# A nanobody against a plasmid stabilization protein

How do you grip a surface that is oily in the middle and charged around the edges? Our target, a plasmid stabilization protein from the Microgenomates group, offers aromatic and aliphatic side chains, flanked by lysines and glutamates, beside an exposed strand. A binder must cover the nonpolar patch while accommodating its polar neighbours.

Here is the target: MTYQIFYVESVLEDIQRLDNVTKKRLKKKIEIYIKNPLRYASKLISPSLGTYRWRIGNYRVVFDLKDKQVIILKIKHRREIYR

And here is our starting nanobody: QVQLVESGGGLVQAGGSLRLSCAVSGRTVNSLSMGWFRQAPGKEREFVAGIFRNVDFSYVADSAKGRFTISRDNAKNSVYLQMDSLKPEDTALYYCAAAEPRGYINLSSEAEYDYWGQGTQVTVSS

We number each chain sequentially, without an antibody numbering scheme. Every structure and binding effect we discuss is computed, not measured.

At the outset, the binder's CDR2 loop lies against the target's helices and Tyr7, while CDR3 follows the strand. Each variant is built on the baseline, our best design so far, and compared with it. Substitutions always refer to the binder.

## The helical face and the strand edge

Computationally, the binder carrying p.Val55Thr/p.Ile105Leu binds far worse than the baseline. Val55 normally rests on target Leu12, Ile15 and Gln16, while Ile105 makes a backbone hydrogen bond with target Tyr7. The variant has no reliable docked position. Threonine adds polarity and leucine moves a branch point, but we cannot separate their effects.

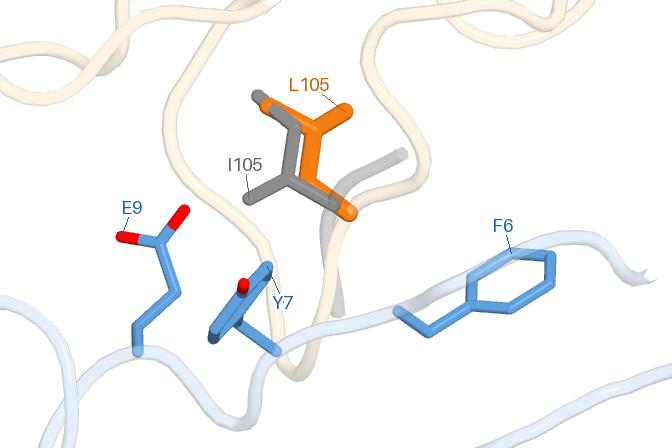
Here is p.Ile105Leu near target Phe6, Tyr7 and Glu9, with the old side chain gray, the new one orange and target residues blue. Only one of the repeated predictions is pictured each time, with dashes for its possible hydrogen bonds; the description keeps to bonds found in a majority of the models.

With p.Gly103Thr, the binder is predicted to bind about as tightly. This CDR3 position keeps its backbone hydrogen bond to target Glu9, plausibly because that bond needs no particular side chain. Binder Arg53 loses its packing on target Leu12, and we keep the baseline.

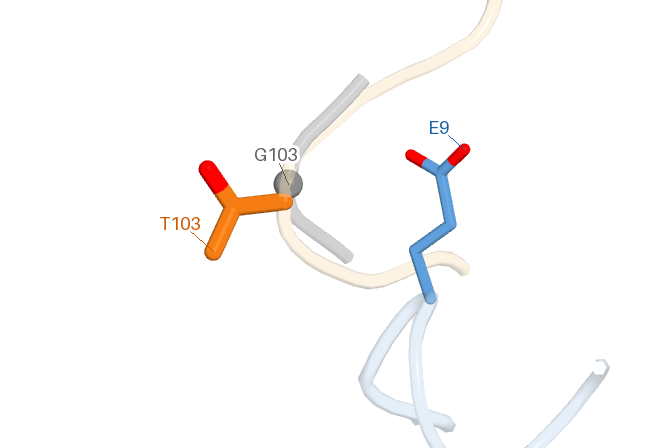
We see p.Gly103Thr beside target Glu9.

Engineered into the baseline, p.Phe57Ile greatly loosens predicted binding. The CDR2 phenylalanine touches target Tyr7, Ile15, Lys23 and Lys27; with isoleucine, no convincing complex emerges. A broad, flat ring can probably span those residues, including the lysines' hydrocarbon stems, as a shorter branched chain cannot.

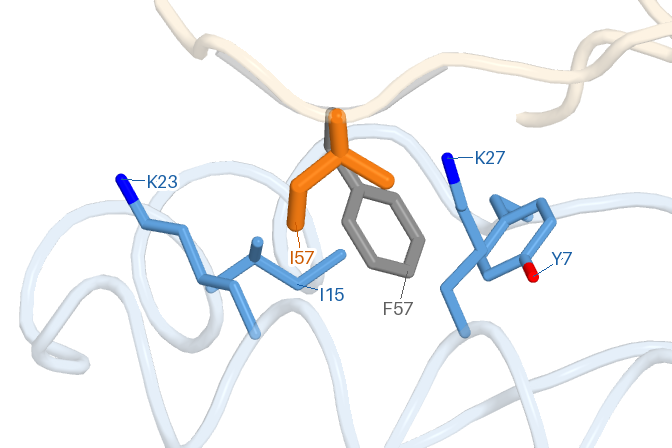
Overlaid on the earlier pose, p.Phe57Ile sits among target Tyr7, Ile15, Lys23 and Lys27.

Bearing p.Val55Ile/p.Ser58Lys, the binder is expected to bind much less strongly. Val55 fits against the target's helix and Ser58 grazes target Lys27, but the new contacts cannot be placed reliably. Isoleucine might crowd the helix, or the added lysine might repel Lys27.

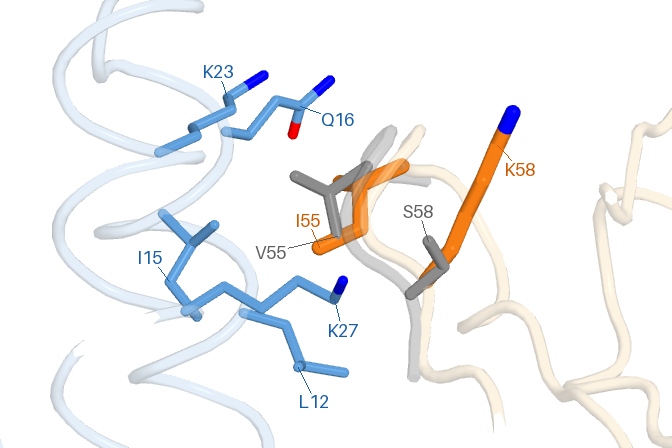
This is p.Val55Ile/p.Ser58Lys with target Leu12, Ile15, Gln16, Lys23 and Lys27.

## Around the target's aromatic residues

The predicted effect of p.Phe52Val on binding is a large reduction. Phe52, in CDR2, lies against target Tyr7 and Leu12, and the valine variant finds no dependable fit. Since valine is also nonpolar, we infer that the ring's size and shape matter.

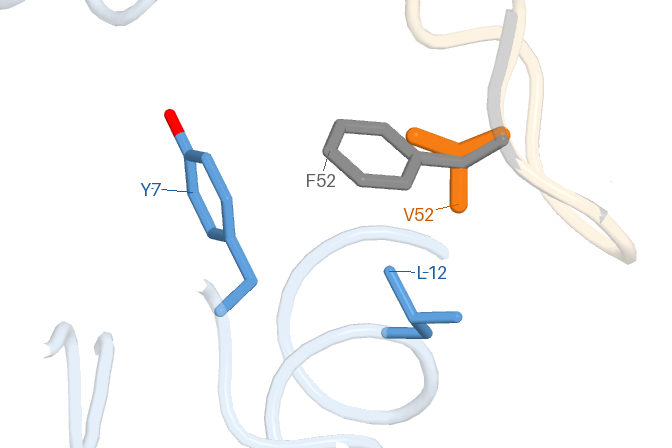
Here p.Phe52Val is superposed on the earlier pose, beside target Tyr7 and Leu12.

When p.Phe57Leu/p.Tyr104Trp is introduced, modelled binding is greatly weakened. Position 57 gives up its ring, while position 104, which covers target Phe6 and Val8, gets a larger one. The docking becomes uncertain. Our isoleucine result makes position 57 a suspect, though tryptophan may contribute.

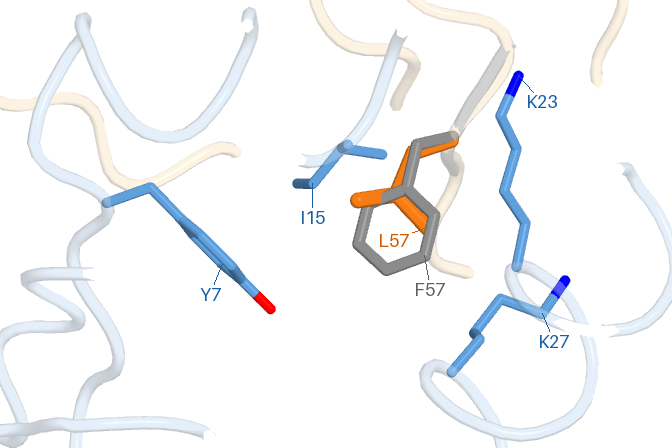
Placed on the earlier pose, p.Phe57Leu appears with target Tyr7, Ile15, Lys23 and Lys27.

Computationally, p.Phe52His/p.Ser58Gly compares very unfavorably with the baseline, and no trustworthy pose remains. Histidine offers target Tyr7 and Leu12 a smaller, more polar ring. Glycine removes a side chain that only brushes target Lys27, but may also make the loop floppier.

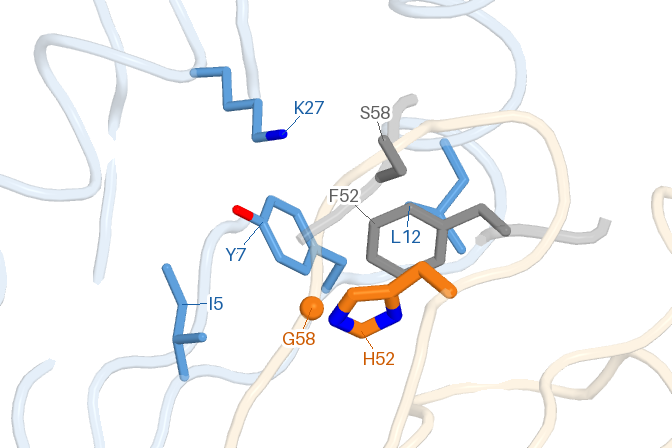
We see p.Phe52His/p.Ser58Gly alongside target Ile5, Tyr7, Leu12 and Lys27.

With p.Tyr104Arg, the binder is predicted to bind more tightly. Arginine keeps the tyrosine's contacts with target Phe6 and Val8, reaches Ile71 and forms a hydrogen bond with Gln69. Its long stem apparently supplies the packing while its tip finds a polar partner. Although binder Arg53 loses contact with target Leu12, this becomes our baseline.

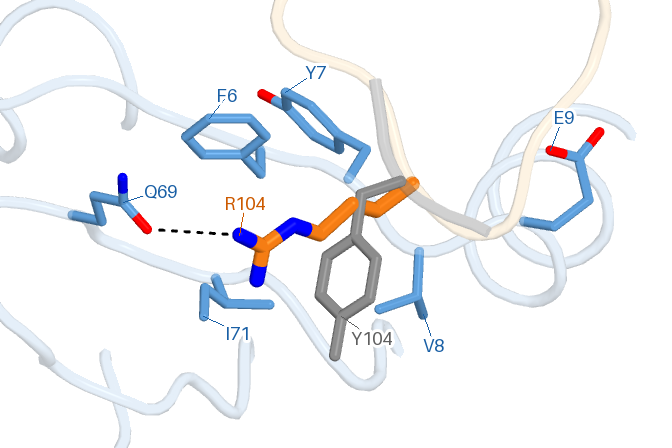
Here is p.Tyr104Arg with target Phe6, Tyr7, Val8, Glu9, Gln69 and Ile71.

## CDR2 and the polar rim

Engineered into this baseline, p.Arg53Lys/p.Val55Tyr sharply loosens modelled binding. Arg53 has a salt bridge to target Glu9, and Val55 touches Ile15 and Gln16; the variant's placement is unresolved. Lysine keeps the charge with different geometry, and tyrosine adds considerable bulk. Either could be responsible.

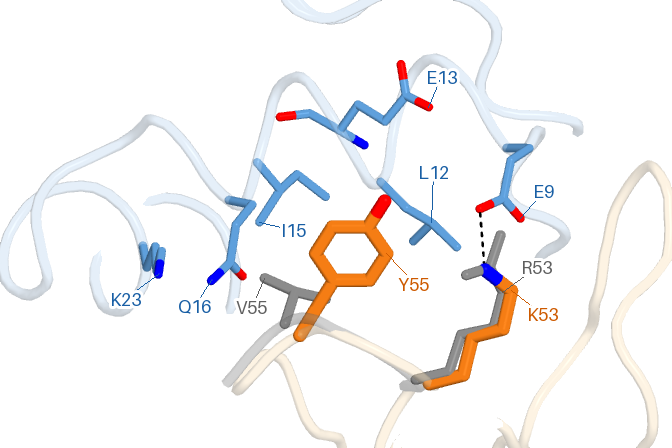
This view shows p.Arg53Lys/p.Val55Tyr with target Glu9, Leu12, Glu13, Ile15, Gln16 and Lys23.

Bearing p.Asn54Gly/p.Tyr59Ala, the binder is expected to bind more strongly. Notice how much it gives up. Position 54 trades a backbone hydrogen bond to target Gln16 for a glancing touch. Alanine has no steady contact, whereas Tyr59 hydrogen-bonded to target Tyr7 and lay against Tyr7, Lys27 and Glu31.

Elsewhere, binder Phe57 reaches target Leu26 and binder Ser58 hydrogen-bonds to Lys27. However, binder Arg104 leaves target Ile71, and binder Lys65 approaches the like-charged Lys35. Perhaps the loop settles better, but these contacts do not clearly explain the gain. We carry both substitutions forward.

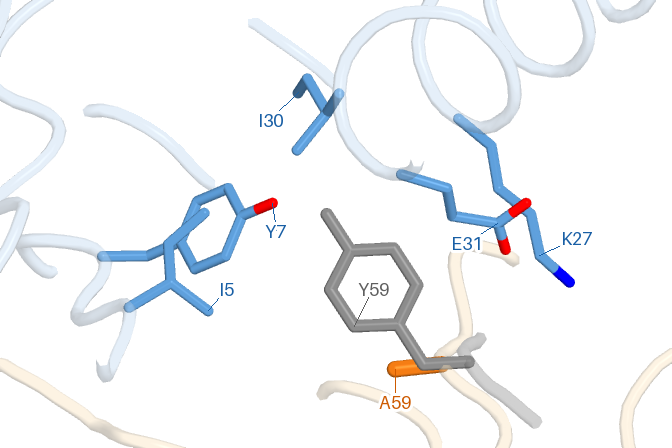
We see p.Tyr59Ala near target Ile5, Tyr7, Lys27, Ile30 and Glu31.

The computed effect of p.Phe52Asn/p.Ser58Thr is a steep reduction in binding, with no credible complex. Asparagine puts a small polar amide where the ring meets target Tyr7 and Leu12, probably a poor match. Threonine retains a hydroxyl, but we cannot tell whether the hydrogen bond to target Lys27 survives.

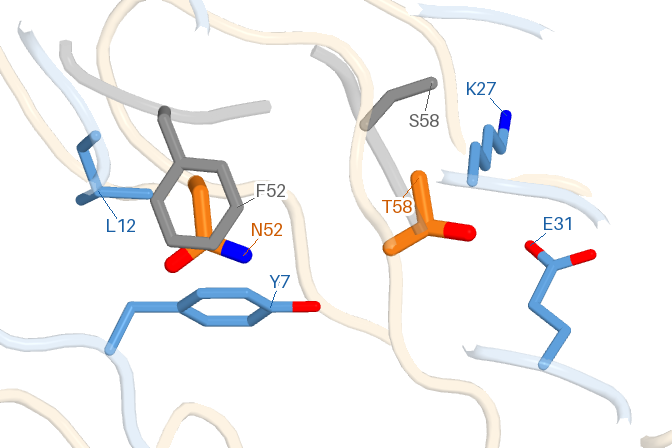
Here is p.Phe52Asn/p.Ser58Thr with target Tyr7, Leu12, Lys27 and Glu31.

When p.Phe52His/p.Asp56Ser is introduced, predicted binding is much weaker and the pose is again uncertain. Asp56 only skims target Lys23, though its charge could matter. Histidine has now fared badly with two different partners, suggesting that it poorly replaces phenylalanine against target Tyr7 and Leu12.

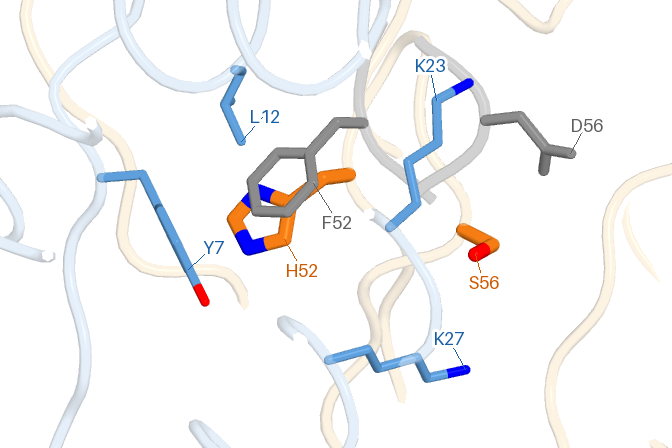
This is p.Phe52His/p.Asp56Ser beside target Tyr7, Leu12, Lys23 and Lys27.

Computationally, the binder carrying p.Ser58Asp/p.Gly103Gln binds better than the baseline. Where serine made a hydrogen bond, aspartate packs against target Lys27 and forms a salt bridge. Gln103 keeps the backbone bond to target Glu9, and binder Arg104 regains Ile71. Charge pairing is an attractive explanation, but neither substitution is tested alone. Both enter the baseline.

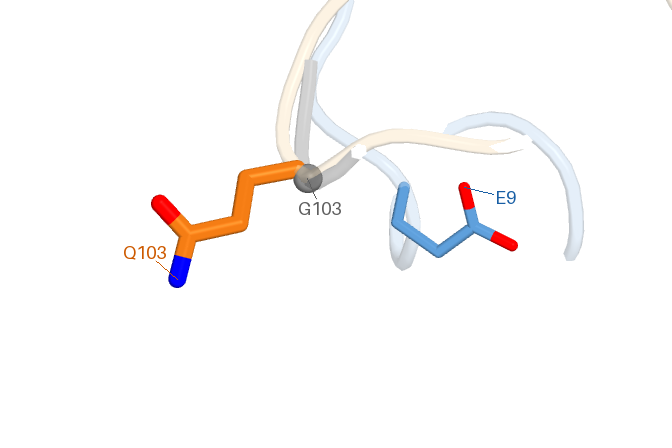
We see p.Gly103Gln next to target Glu9.

## Between Tyr7 and the target's lysines

With p.Phe52Glu/p.Phe57Tyr, the binder is predicted to bind far less tightly, without a well-defined pose. Both original rings touch target Tyr7. Glutamate brings charge to a nonpolar contact, and tyrosine adds a hydroxyl to the ring facing target Ile15, Lys23 and Lys27. Glutamate may dominate, so tyrosine's own effect remains unknown.

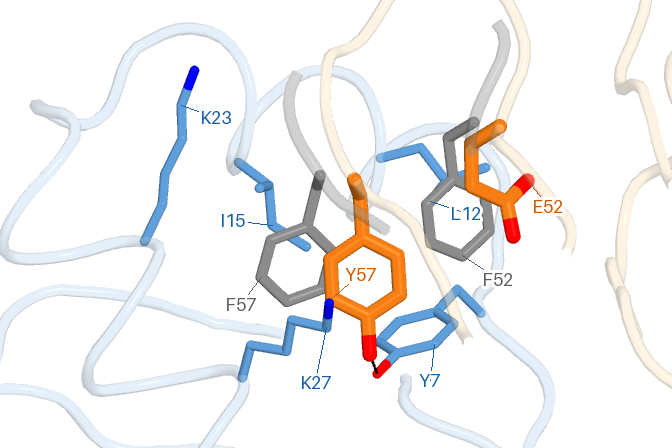
Here is p.Phe52Glu/p.Phe57Tyr among target Tyr7, Leu12, Ile15, Lys23 and Lys27.

Engineered into the baseline, p.Phe57Ile/p.Gln103Val severely loosens computed binding. We can no longer locate either position 57's packing or position 103's backbone bond to target Glu9. Isoleucine alone was damaging earlier, so we need not blame valine.

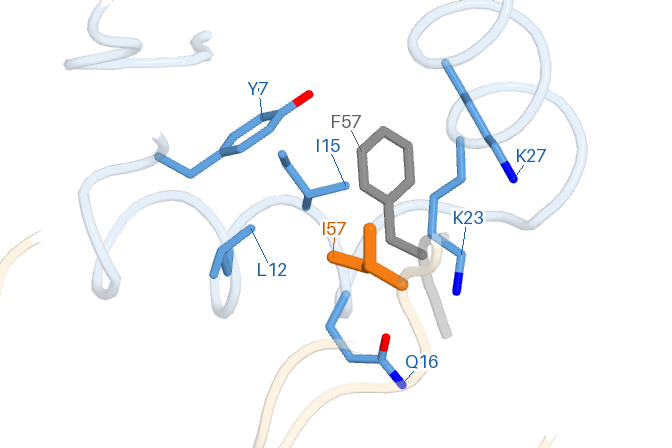
This view shows p.Phe57Ile with target Tyr7, Leu12, Ile15, Gln16, Lys23 and Lys27.

Bearing p.Phe57Ile/p.Asp58Gln, the binder is expected to bind much less strongly, and its docking is doubtful. Both original residues contact target Lys27. Removing the ring and the salt-bridging charge together plausibly undermines both kinds of grip.

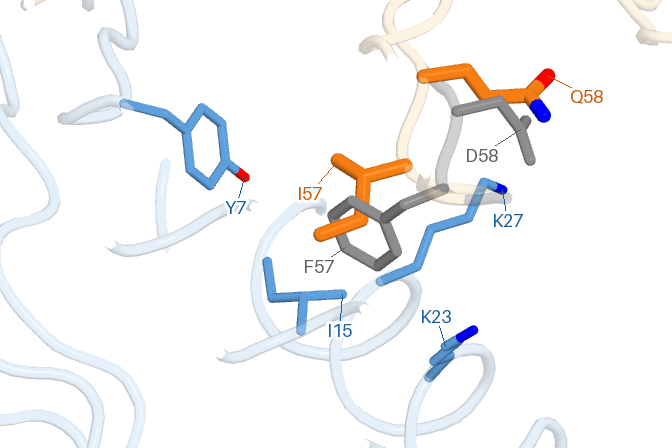
We see p.Phe57Ile/p.Asp58Gln against target Tyr7, Ile15, Lys23 and Lys27.

The modelled effect of p.Phe57Lys is a large loss of binding, with no secure placement. A flexible chain likely covers target Tyr7 and Ile15 less well than the ring, and its positive charge may be unwelcome beside Lys23 and Lys27.

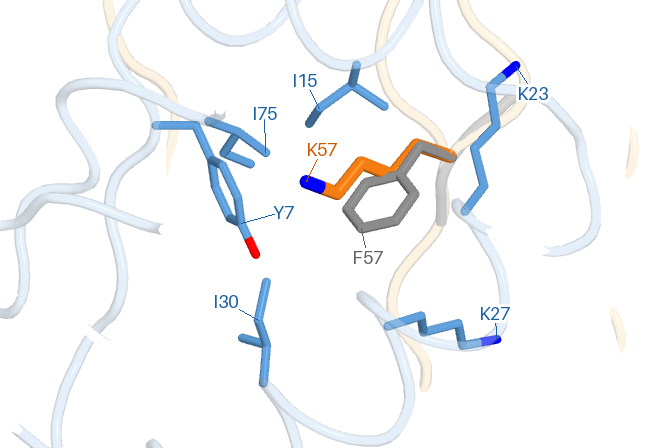
Laid onto the earlier pose, p.Phe57Lys appears with target Tyr7, Ile15, Lys23, Lys27, Ile30 and Ile75.

When p.Phe57Leu/p.Asp58Asn is introduced, predicted binding is drastically weakened, leaving no believable arrangement. Leucine lacks the flat face that met target Tyr7 and its neighbours. Asparagine resembles aspartate in shape but cannot form a salt bridge with target Lys27. Both losses may count.

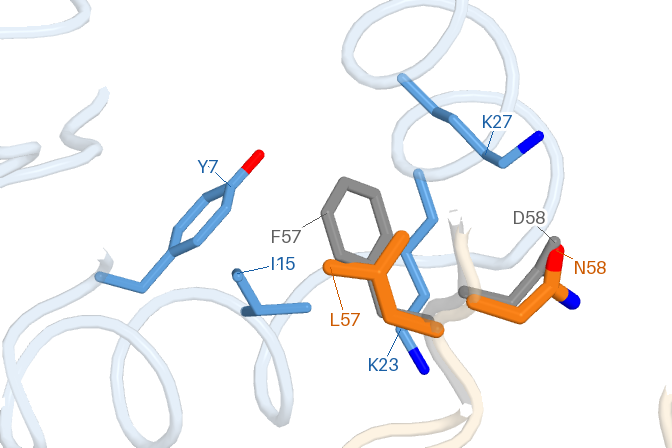
Here is p.Phe57Leu/p.Asp58Asn near target Tyr7, Ile15, Lys23 and Lys27.

## The whole interface

Our best design carries p.Asn54Gly/p.Ser58Asp/p.Tyr59Ala/p.Gly103Gln/p.Tyr104Arg. It is predicted to bind far better than the starting nanobody, with a confidently modelled interface.

Its sequence is: QVQLVESGGGLVQAGGSLRLSCAVSGRTVNSLSMGWFRQAPGKEREFVAGIFRGVDFDAVADSAKGRFTISRDNAKNSVYLQMDSLKPEDTALYYCAAAEPRQRINLSSEAEYDYWGQGTQVTVSS

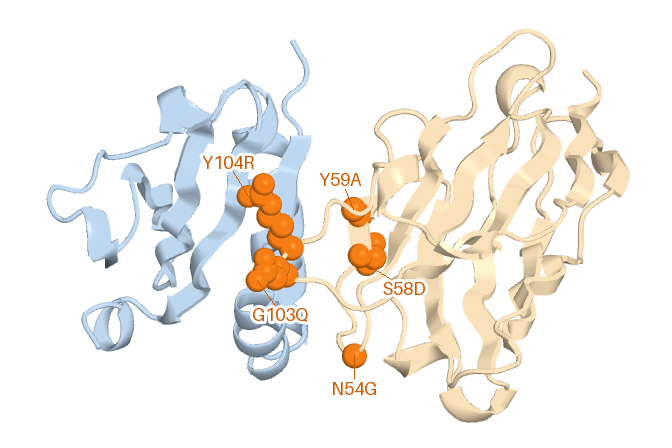
The final complex shows the target in pale blue and the binder in pale orange, with side chains that differ from the start as orange spheres.

So what does this target want? The predictions favor phenylalanines at binder positions 52 and 57, the first against target Tyr7 and Leu12, the second spanning Tyr7, Ile15, Lys23 and Lys27. They also favor keeping a compact Val55 against the helix, although its replacements all come in pairs.

Along the strand, the favored design makes backbone hydrogen bonds from positions 103 and 105 to target Glu9 and Tyr7. Position 103 accepts glycine, threonine or glutamine. Long-reaching Arg104 covers target Phe6, Val8 and Ile71, and Asn106 rests on Ile5 and Phe6.

Around the rim, the model pairs opposite charges: binder Arg53 with target Glu9, Asp58 with Lys27, and framework Asp62 and Lys65 with Lys35 and Glu31, respectively, though Lys65 also remains near Lys35. Small residues at 54 and 59 are favored as a pair. Above all, the predictions advise against trading either phenylalanine for an aliphatic, polar or charged side chain.